Antibody Fv design against a putative Se/S carrier protein-like domain

The site on this putative Se/S carrier protein-like domain posed a mixed chemical problem. Exposed hydrophobic side chains lay beside an acidic helix and a group of basic residues, so one antibody surface had to suit all three.

Target sequence: MLLLTFNHSHDAMHAETVIDRHSIKGRLIPTPERISAQCGLTLKLPEADIETIQQLMQAESIQPSGYYGVDNSGTYTTLSES

Starting Fv: VH: EVQLVESGGGLIQPGGSLRLSCAASGLTLSGYFISWVRQAPGKGLEWVSVIFNDGDIFYADSVKGRFTISRDNSKNTLYLQMNSLRAEDTAVYYCARYDEFDISWGQGTLVTVSS VL: DIQMTQSPSSLSASVGDRVTITCQASQDIKFKLNWYQQKPGKAPKLLIYDADTLATGVPSRFSGSGSGTDFTFTISSLQPEDIATYYCQQFRGFTWTFGQGTRLEIK

Co-folded model of the target and the binder:
């Protein structure tokens, strides 16, 4: 599972629109406290490939604050940060 | 252990104003999406507004310009300021906290708008 | 705003029956739909999120399916404690509209 974090809801909603356009399953959630103490929004992508998502975000000029992996036990792994 | 308690409901005349409160315990409201949802007596659920954990706010068209959601983090309390009330605003008002996998609801507070 | 239309508005069924409720969105909402149960005098309870995923602690007799504009909620074998009103809610975009509800009663 891939998570994209955002500082603002408008950026997160733009990203959600892009992944929807490409038929990628994703949903907005509050950023998990384990990832960031700051209040932010996260796009949860249960079946997405990070390289594909990075290309889509770049093509739309969308800059997530971070990319995180989540395993089946709920462990978070930082994959990329802005 | 997580509790949301709505208060501030009552009887008000059309055109009047009322402020609802949603006090939280067992969680910090600013870390979650918090929504106001209303239910007219004998009717279905109607989404009213949401405040995202980054502070962004969205409203249903039926209440835009009349209702204002706000949050006081020092009191861990959400507010709904309701102005220019109409008879169709009569409802039980719930606050709901959205988590990744669950939704916590308060017990509701009744607002009656009647002459 | 996206309109959500539930069918039927009310329904009577016997214990053990398979119950099906549908929800139709006025535009494509992908899978961004939740199902709720509400008992009289109580706040709603989440049963299914993201169209087809059971919420924690929800019995396996409840299920959901669909995507796009057409969604189905099913109780595989109705139990007496399932008497309630059921709602769908969509989460695509800026507004989170509910269906009008389906009242379920036991014959």
């Amino acid at each position: 599972m891939l998570l994209l974090t955002f500082n603002h809801s408008h950026d997160a909603m733009h990203a959600e629109t892009v992944i929807d356009r490409h038929s990628i399953k994703g949903r907005l959630i509050p950023t998990p406290e384990r990832i960031s103490a700051q209040c932010g929004l996260t796009l949860k992508l249960p079946e997405a490939d990070i390289e594909t998502i990075q290309q889509l975000m770049q093509a739309e000029s969308i800059q997530p604050s971070g990319y995180y992996g989540v395993d089946n036990s709920g462990t978070y792994t930082t994959l990329s940060e802005s | 252990e997580v509790q949301l308690v709505e208060s501030g409901g009552g009887l008000i005349q059309p055109g009047g104003s009322l402020r609802l409160s949603c006090a939280a315990s067992g969680l910090t409201l600013s870390g979650y999406f918090i929504s106001w949802v209303r239910q007219a007596p004998g009717k279905g659920l109607e989404w009213v507004s949401v405040i995202f954990n980054d502070g962004d706010i969205f409203y249903a068209d039926s209440v835009k310009g009349r209702f204002t959601i706000s949050r006081d983090n020092s009191k861990n309390t959400l507010y709904l300021q309701m102005n220019s009330l109409r008879a169709e605003d009569t409802a039980v008002y719930y606050c709901a906290r959205y988590d990744e996998f669950d939704i916590s609801w308060g017990q509701g507070t009744l607002v009656t708008v009647s002459s | 705003d996206i309109q959500m239309t539930q069918s039927p508005s009310s329904l009577s069924a016997s214990v053990g029956d398979r119950v099906t409720i549908t929800c139709q969105a006025s535009q494509d909402i992908k899978f961004k739909l939740n199902w709720y149960q509400q008992k009289p005098g109580k706040a709603p309870k989440l049963l299914i999120y993201d169209a087809d995923t059971l919420a924690t602690g929800v019995p396996s007799r409840f299920s959901g399916s669909g995507s796009g504009t057409d969604f189905t909620f099913t109780i595989s074998s109705l139990q007496p404690e399932d008497i309630a009103t059921y709602y769908c809610q969509q989460f695509r975009g800026f507004t989170w509209t509910f269906g009008q509800g389906t009242r379920l009663e036991i014959k």

All structures and effects here came from computational prediction, judged at the binding interface, and none was measured. H: and L: mark the binder's heavy and light chains, each numbered sequentially, and residues without a prefix belong to the target. Each trial was compared with the working design, the best up to that point.

Trial 1. The variant with L:p.Asp50Arg and L:p.Arg92Leu had far lower predicted affinity and was discarded. It had no reliable pose. L:Asp50 in CDR-L2 and L:Arg92 in CDR-L3 had formed salt bridges with Arg27 and Asp20, respectively. Both pairings were removed, and an arginine facing Arg27 would plausibly be repelled.

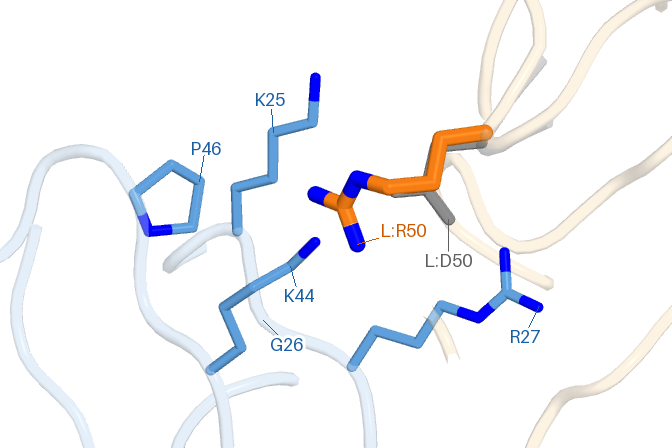
L:p.Asp50Arg laid onto the earlier pose near Lys25, Arg27 and Lys44, with the old side chain gray, the new one orange and target residues blue. The close-ups each come from a single predicted structure, whose polar contacts are dashed; the text counts only contacts that most of the models share.

Trial 2. Given H:p.Asp56Gln and L:p.Arg92His, the binder was expected to bind far better, and this became the working design. H:Gln56 in CDR-H2 still packed against Ser9 but lost the hydrogen bond, while L:His92 only grazed Asp20. L:Phe31 and L:Lys32 gained packing against Arg27, which may have helped. The L:Arg92 salt bridge thus looked dispensable, casting suspicion on L:Arg50 in trial 1.

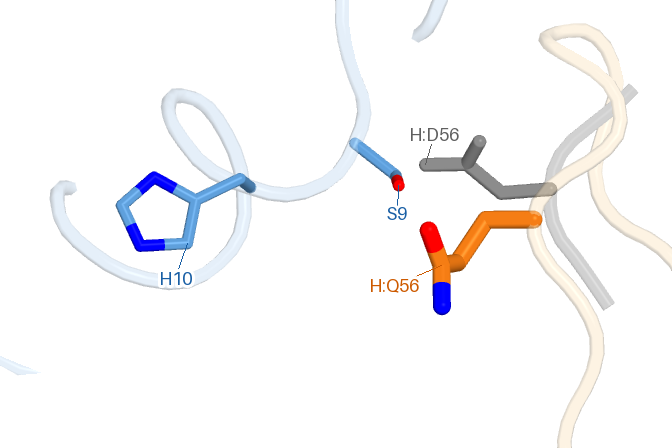
H:p.Asp56Gln beside Ser9 and His10.

Trial 3. Modelled together, H:p.Phe52Trp and H:p.Phe101Asn appeared to enhance binding, and both were kept. The larger ring in CDR-H2 traded Met13 for Leu28 and stayed on Leu41. In CDR-H3, H:Asn101 hydrogen-bonded to Lys44, which phenylalanine had hardly reached. L:Asp52 gained a salt bridge with Lys25, although H:Phe33 left Leu28 and H:Asp54 lost Ser9 contacts. Either mutation could have supplied the gain.

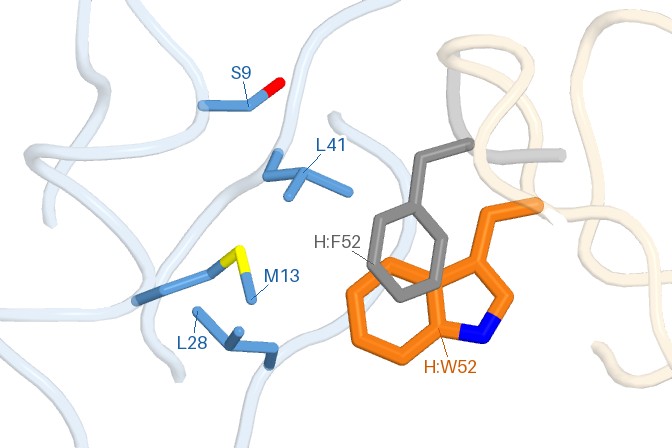
H:p.Phe52Trp among Ser9, Met13, Leu28 and Leu41.

Trial 4. Combining H:p.Tyr98Phe, H:p.Glu100Ile, L:p.Tyr49Ser and L:p.Asp52Ile seemed to diminish predicted affinity, so the set was dropped. H:Ile100 retained Ile29 packing but lost the glutamate's salt bridge with Lys44 and backbone hydrogen bond to Arg27. L:Ile52 gave up the Lys25 salt bridge, and the H:Asn101 hydrogen bond disappeared. The two tyrosines had made only marginal contact, so the lost polar pairings were the likelier cause.

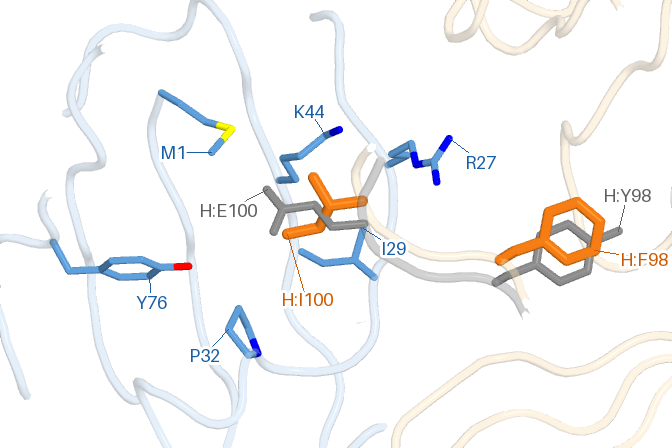
H:p.Glu100Ile and H:p.Tyr98Phe near Arg27, Ile29, Pro32 and Lys44.

Trial 5. In the mutant carrying L:p.Phe31Gly, L:p.Lys32Arg, L:p.Asp50Gln and L:p.His92Asp, computed binding was greatly diminished, and none was kept. The complex could not be placed with confidence. The mutations removed a ring from Lys25 and Gly26, altered the partner of Glu16 and Asp20, neutralized the partner of Arg27 and put an acid near Asp20. Their effects could not be separated.

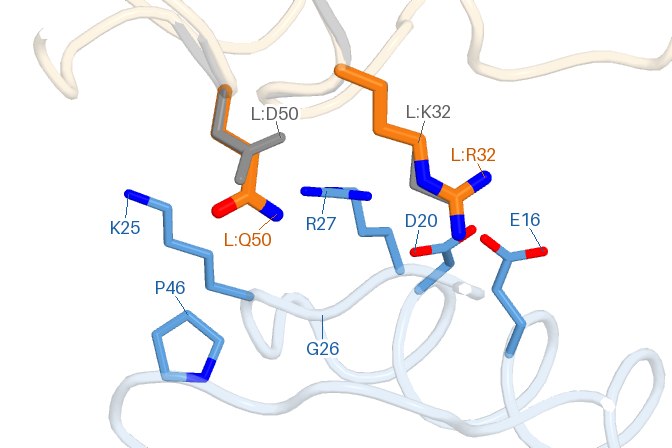
L:p.Lys32Arg and L:p.Asp50Gln laid onto the earlier pose near Glu16, Asp20 and Arg27.

Trial 6. The reading for H:p.Gly31Leu, H:p.Phe33Leu, H:p.Gln56Met and H:p.Glu100Ile was a large predicted loss in affinity, and the set was rejected. H:Leu31 reached Glu33 and Ala37, H:Met56 met Met13, and H:Ile100 added Met1 and Leu3. However, H:Leu33 in CDR-H1 held only Pro30, where phenylalanine had also covered Ile29 and Leu41. Scattered hydrophobic contacts apparently did not replace that ring and the H:Glu100 charge.

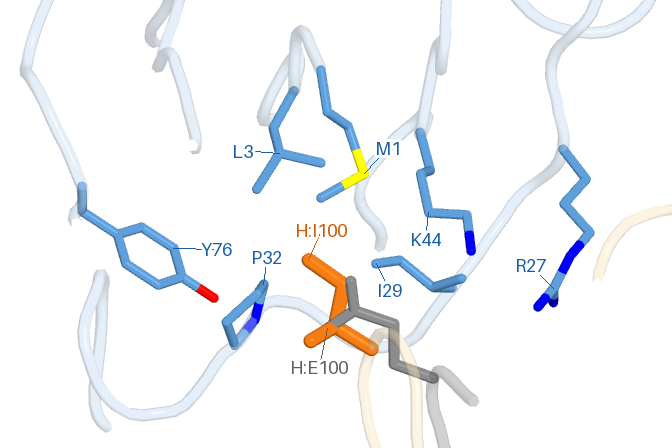
H:p.Glu100Ile near Met1, Leu3, Ile29 and Lys44.

Trial 7. The variant with H:p.Ser30Glu, H:p.Gly31Pro, H:p.Tyr32Arg and L:p.Lys32Arg had lower predicted affinity and was set aside. H:Arg32 gained a salt bridge with Glu33, while H:Glu30 and H:Pro31 made little or no contact. L:Arg32 kept both salt bridges to the helix but exchanged Arg27 packing for a hydrogen bond to the Gly26 backbone. H:Asp54 left Leu41. These contacts did not clearly explain the decline.

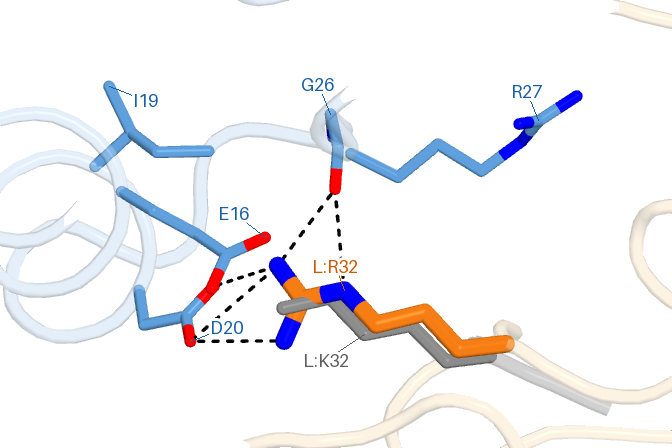
L:p.Lys32Arg beside Glu16, Asp20, Gly26 and Arg27.

Trial 8. With H:p.Asp99Gly and L:p.Phe31Ser, the binder was expected to bind about as before, and the working design stood. H:Asp99 had no stable contact to lose. L:Ser31 in CDR-L1 still lay against Lys25, though no longer Gly26. H:Glu100 swapped its Lys44 salt bridge for a hydrogen bond to Tyr76, suggesting that it could use either partner.

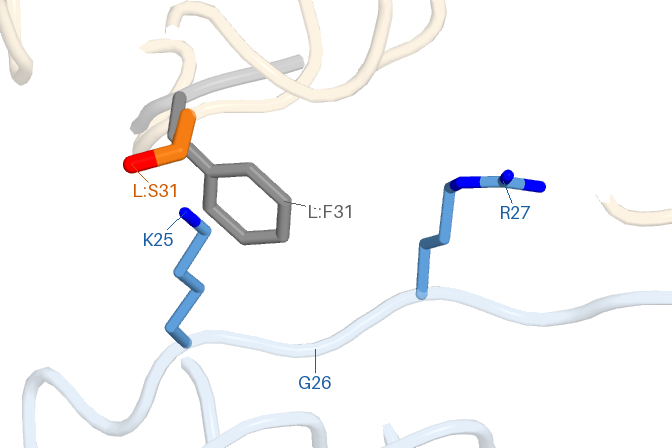
L:p.Phe31Ser beside Lys25, Gly26 and Arg27.

Trial 9. The modelled pair H:p.Tyr32His and L:p.Phe91Ile appeared to leave binding essentially unaffected and was not adopted. Histidine, like tyrosine, only brushed Pro30. L:Ile91 in CDR-L3 lost most of the ring's contact with Arg27, and L:Phe31 left Gly26, so that packing probably mattered little.

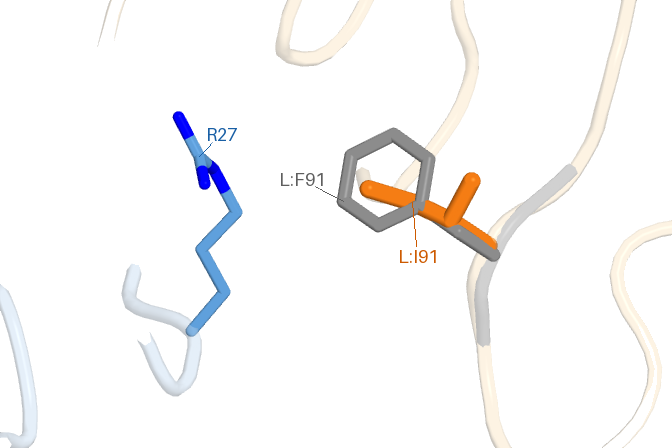
L:p.Phe91Ile beside Arg27.

Trial 10. Together, H:p.Tyr32Arg and H:p.Gln56Asp seemed to diminish predicted affinity sharply, and both were discarded. No dependable pose emerged, although the replaced residues had only skirted Pro30 and the Ser9, Met13 and Leu41 patch. The old contacts did not explain this, but H:Arg32 had also featured in the decline of trial 7, and H:Asp56 reversed part of trial 2.

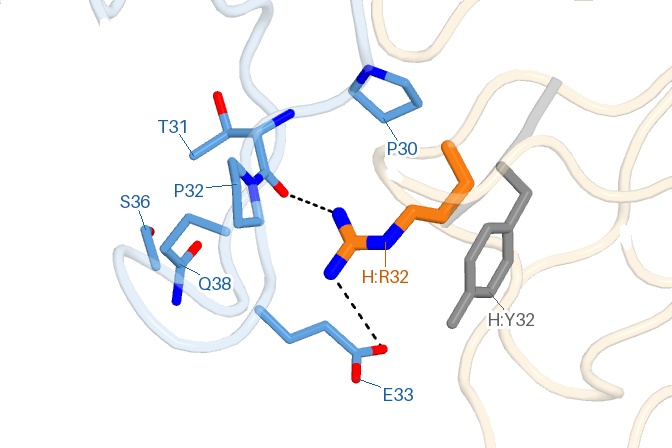
H:p.Tyr32Arg near Pro30, Pro32 and Glu33.

Trial 11. In the mutant with H:p.Gly31Asn, H:p.Ile34Met, H:p.Asp99Gly and L:p.Phe91Leu, computed binding was enhanced, and all four entered the working design. Where glycine had scarcely reached Pro30, H:Asn31 packed against Glu33 and hydrogen-bonded to it, a suitable role for a neutral amide. H:Gln56 also settled against Met13. H:Met34 and L:Leu91 made no stable contact, and H:Gly99 just grazed Arg27. H:Asn31 was a plausible contributor but was not tested alone.

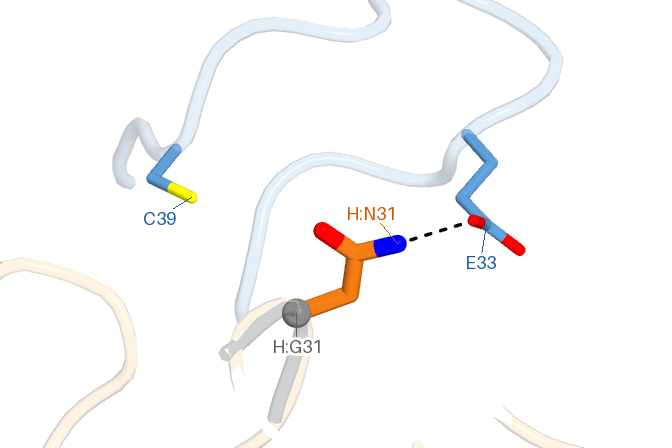
H:p.Gly31Asn beside Glu33 and Cys39.

Trial 12. For H:p.Asn101Glu and L:p.Lys30Asn, the prediction was no real difference in affinity, and neither was retained. H:Glu101 lost the Lys44 hydrogen bond and formed no salt bridge, despite its complementary charge. L:Asn30 replaced packing on Asp20 with hydrogen bonds to Asp20 and the Ile24 backbone, perhaps offsetting this and the lost H:Asp54 and H:Gln56 contacts.

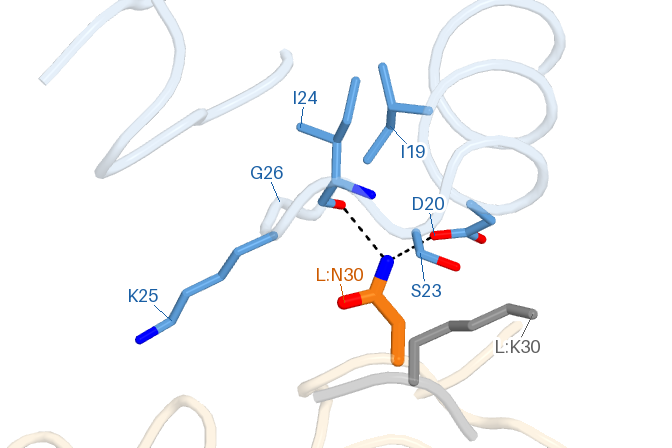
L:p.Lys30Asn near Asp20, Ser23 and Ile24.

Trial 13. The variant with H:p.Tyr32Phe, L:p.Phe31Trp, L:p.Asp50Gly and L:p.Asp52Glu had lower predicted affinity and was dropped. H:Phe32 gained packing on Glu33, and L:Trp31 on Ser23. L:Gly50, however, lost the Arg27 salt bridge and the backbone hydrogen bond to Lys25, probably the main cost. L:Glu52 still paired with Lys25 but came close to the like-charged Glu47.

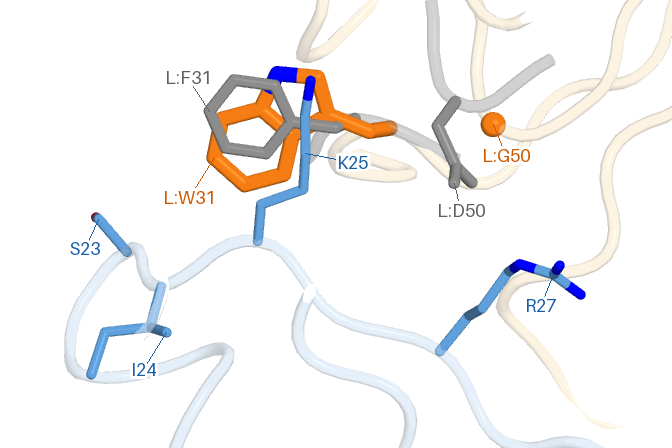
L:p.Phe31Trp and L:p.Asp50Gly near Ser23, Lys25 and Arg27.

Trial 14. Given H:p.Asn31Asp and L:p.Lys32Ile, the binder was expected to bind far worse, and the pair was rejected. H:Asp31 replaced the hydrogen bond to Glu33 with a like-charge approach. L:Ile32 kept Arg27 packing but lost the salt bridges with Glu16 and Asp20. Both probably hurt, and a new bridge from L:Lys30 to Asp20 did not compensate.

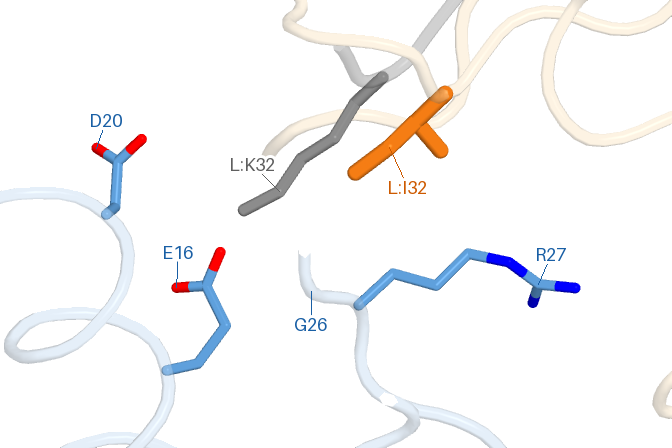
L:p.Lys32Ile near Glu16, Asp20 and Arg27.

Trial 15. The modelled set H:p.Phe33Tyr, H:p.Trp52Arg, H:p.Asn101Ser and L:p.Tyr49Phe appeared to impair binding and was not kept. H:Tyr33 lost Ile29, H:Arg52 hardly engaged Leu28 or Leu41, and H:Ser101 lost the Lys44 hydrogen bond. Framework residue L:Phe49 stayed peripheral. A flexible, charged arginine was probably a poor substitute for tryptophan against two leucines.

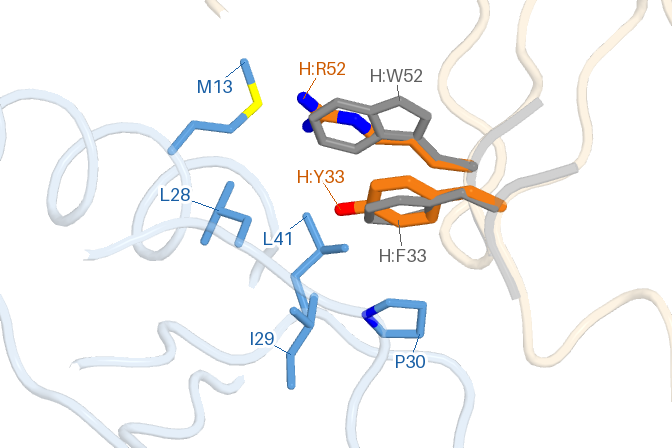
H:p.Phe33Tyr and H:p.Trp52Arg near Leu28, Ile29, Pro30 and Leu41.

Trial 16. Pairing H:p.Asn53Trp with H:p.Tyr98Asp seemed to diminish predicted affinity greatly, and both were dropped. The pose became uncertain. H:Asn53 in CDR-H2 had packed against Pro30 and hydrogen-bonded to the Gly40 backbone, a spot that tryptophan may have overfilled. H:Asp98 may also have been harmful, putting a charge where a ring had bordered Pro30.

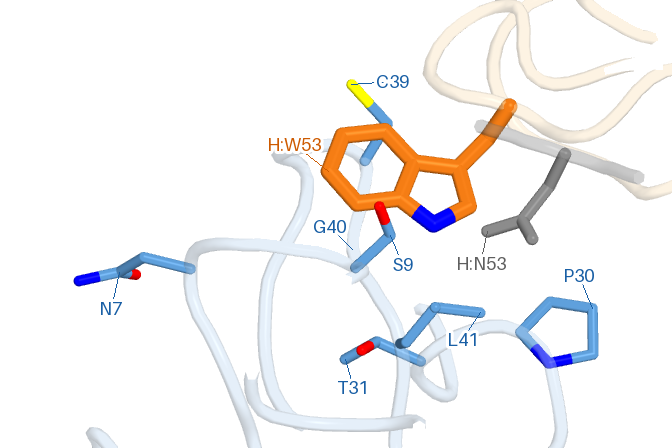
H:p.Asn53Trp near Pro30, Cys39, Gly40 and Leu41.

Trial 17. In the mutant with H:p.Phe33Leu and L:p.Asp50Glu, computed binding was severely diminished, so neither was adopted. No trustworthy pose was found. As in trial 6, leucine replaced the ring covering Ile29, Pro30 and Leu41. Glutamate preserved the charge facing Arg27, but its extra length may have disturbed the fit. Either could have been responsible.

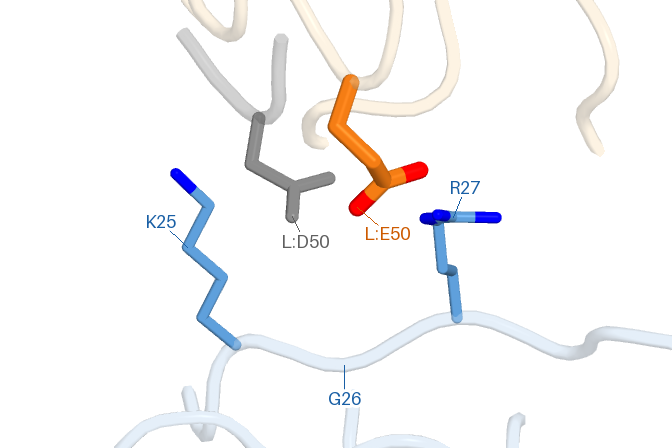
L:p.Asp50Glu beside Lys25, Gly26 and Arg27.

Trial 18. The reading for L:p.Phe31Leu and L:p.Tyr49Asn was a predicted loss in affinity, and the working design stood. L:Leu31 still packed against Lys25, and L:Asn49 remained at the fringe of Arg27 and Lys44, so contacts did not explain the result. Since L:Ser31 had been tolerated in trial 8, loss of the framework tyrosine was a tentative suspect.

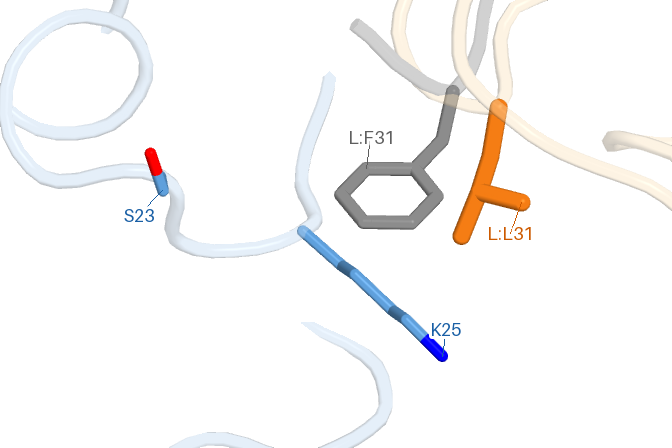
L:p.Phe31Leu beside Ser23 and Lys25.

The best design was that of trial 11, which had a confidently modelled interface and was predicted to bind far better than the start. It carried H:p.Gly31Asn, H:p.Ile34Met, H:p.Phe52Trp, H:p.Asp56Gln, H:p.Asp99Gly, H:p.Phe101Asn, L:p.Phe91Leu and L:p.Arg92His.

Final Fv: VH: EVQLVESGGGLIQPGGSLRLSCAASGLTLSNYFMSWVRQAPGKGLEWVSVIWNDGQIFYADSVKGRFTISRDNSKNTLYLQMNSLRAEDTAVYYCARYGENDISWGQGTLVTVSS VL: DIQMTQSPSSLSASVGDRVTITCQASQDIKFKLNWYQQKPGKAPKLLIYDADTLATGVPSRFSGSGSGTDFTFTISSLQPEDIATYYCQQLHGFTWTFGQGTRLEIK

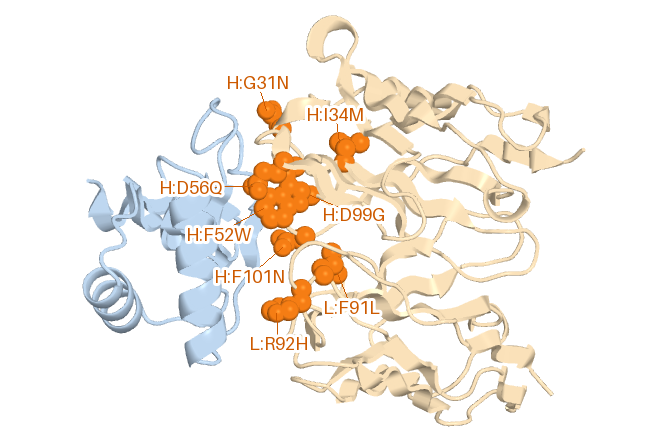
The whole final complex, with the target pale blue, the binder pale orange and side chains that differ from the start as orange spheres.

The predictions favored aromatic cover for the target's hydrophobic center, with H:Phe33 over Ile29, Pro30 and Leu41, and H:Trp52 on Leu28 and Leu41. Around it they favored neutral amides: H:Asn31 at Glu33, H:Asn53 at the Gly40 backbone and H:Gln56 at Met13. The charged surfaces were best matched by L:Lys32 against Glu16 and Asp20, L:Asp50 against Arg27, L:Asp52 against Lys25 and H:Glu100 beside Ile29 and Lys44. There was more latitude at L:30, L:91 and H:101.

Because mutations always came in groups, these preferences remained inferences. The predictions argued against shrinking H:Phe33, replacing L:Asp50 even with glutamate, exchanging paired charges for hydrophobic side chains, putting arginine at H:32 or H:52, and placing an acid next to Glu33.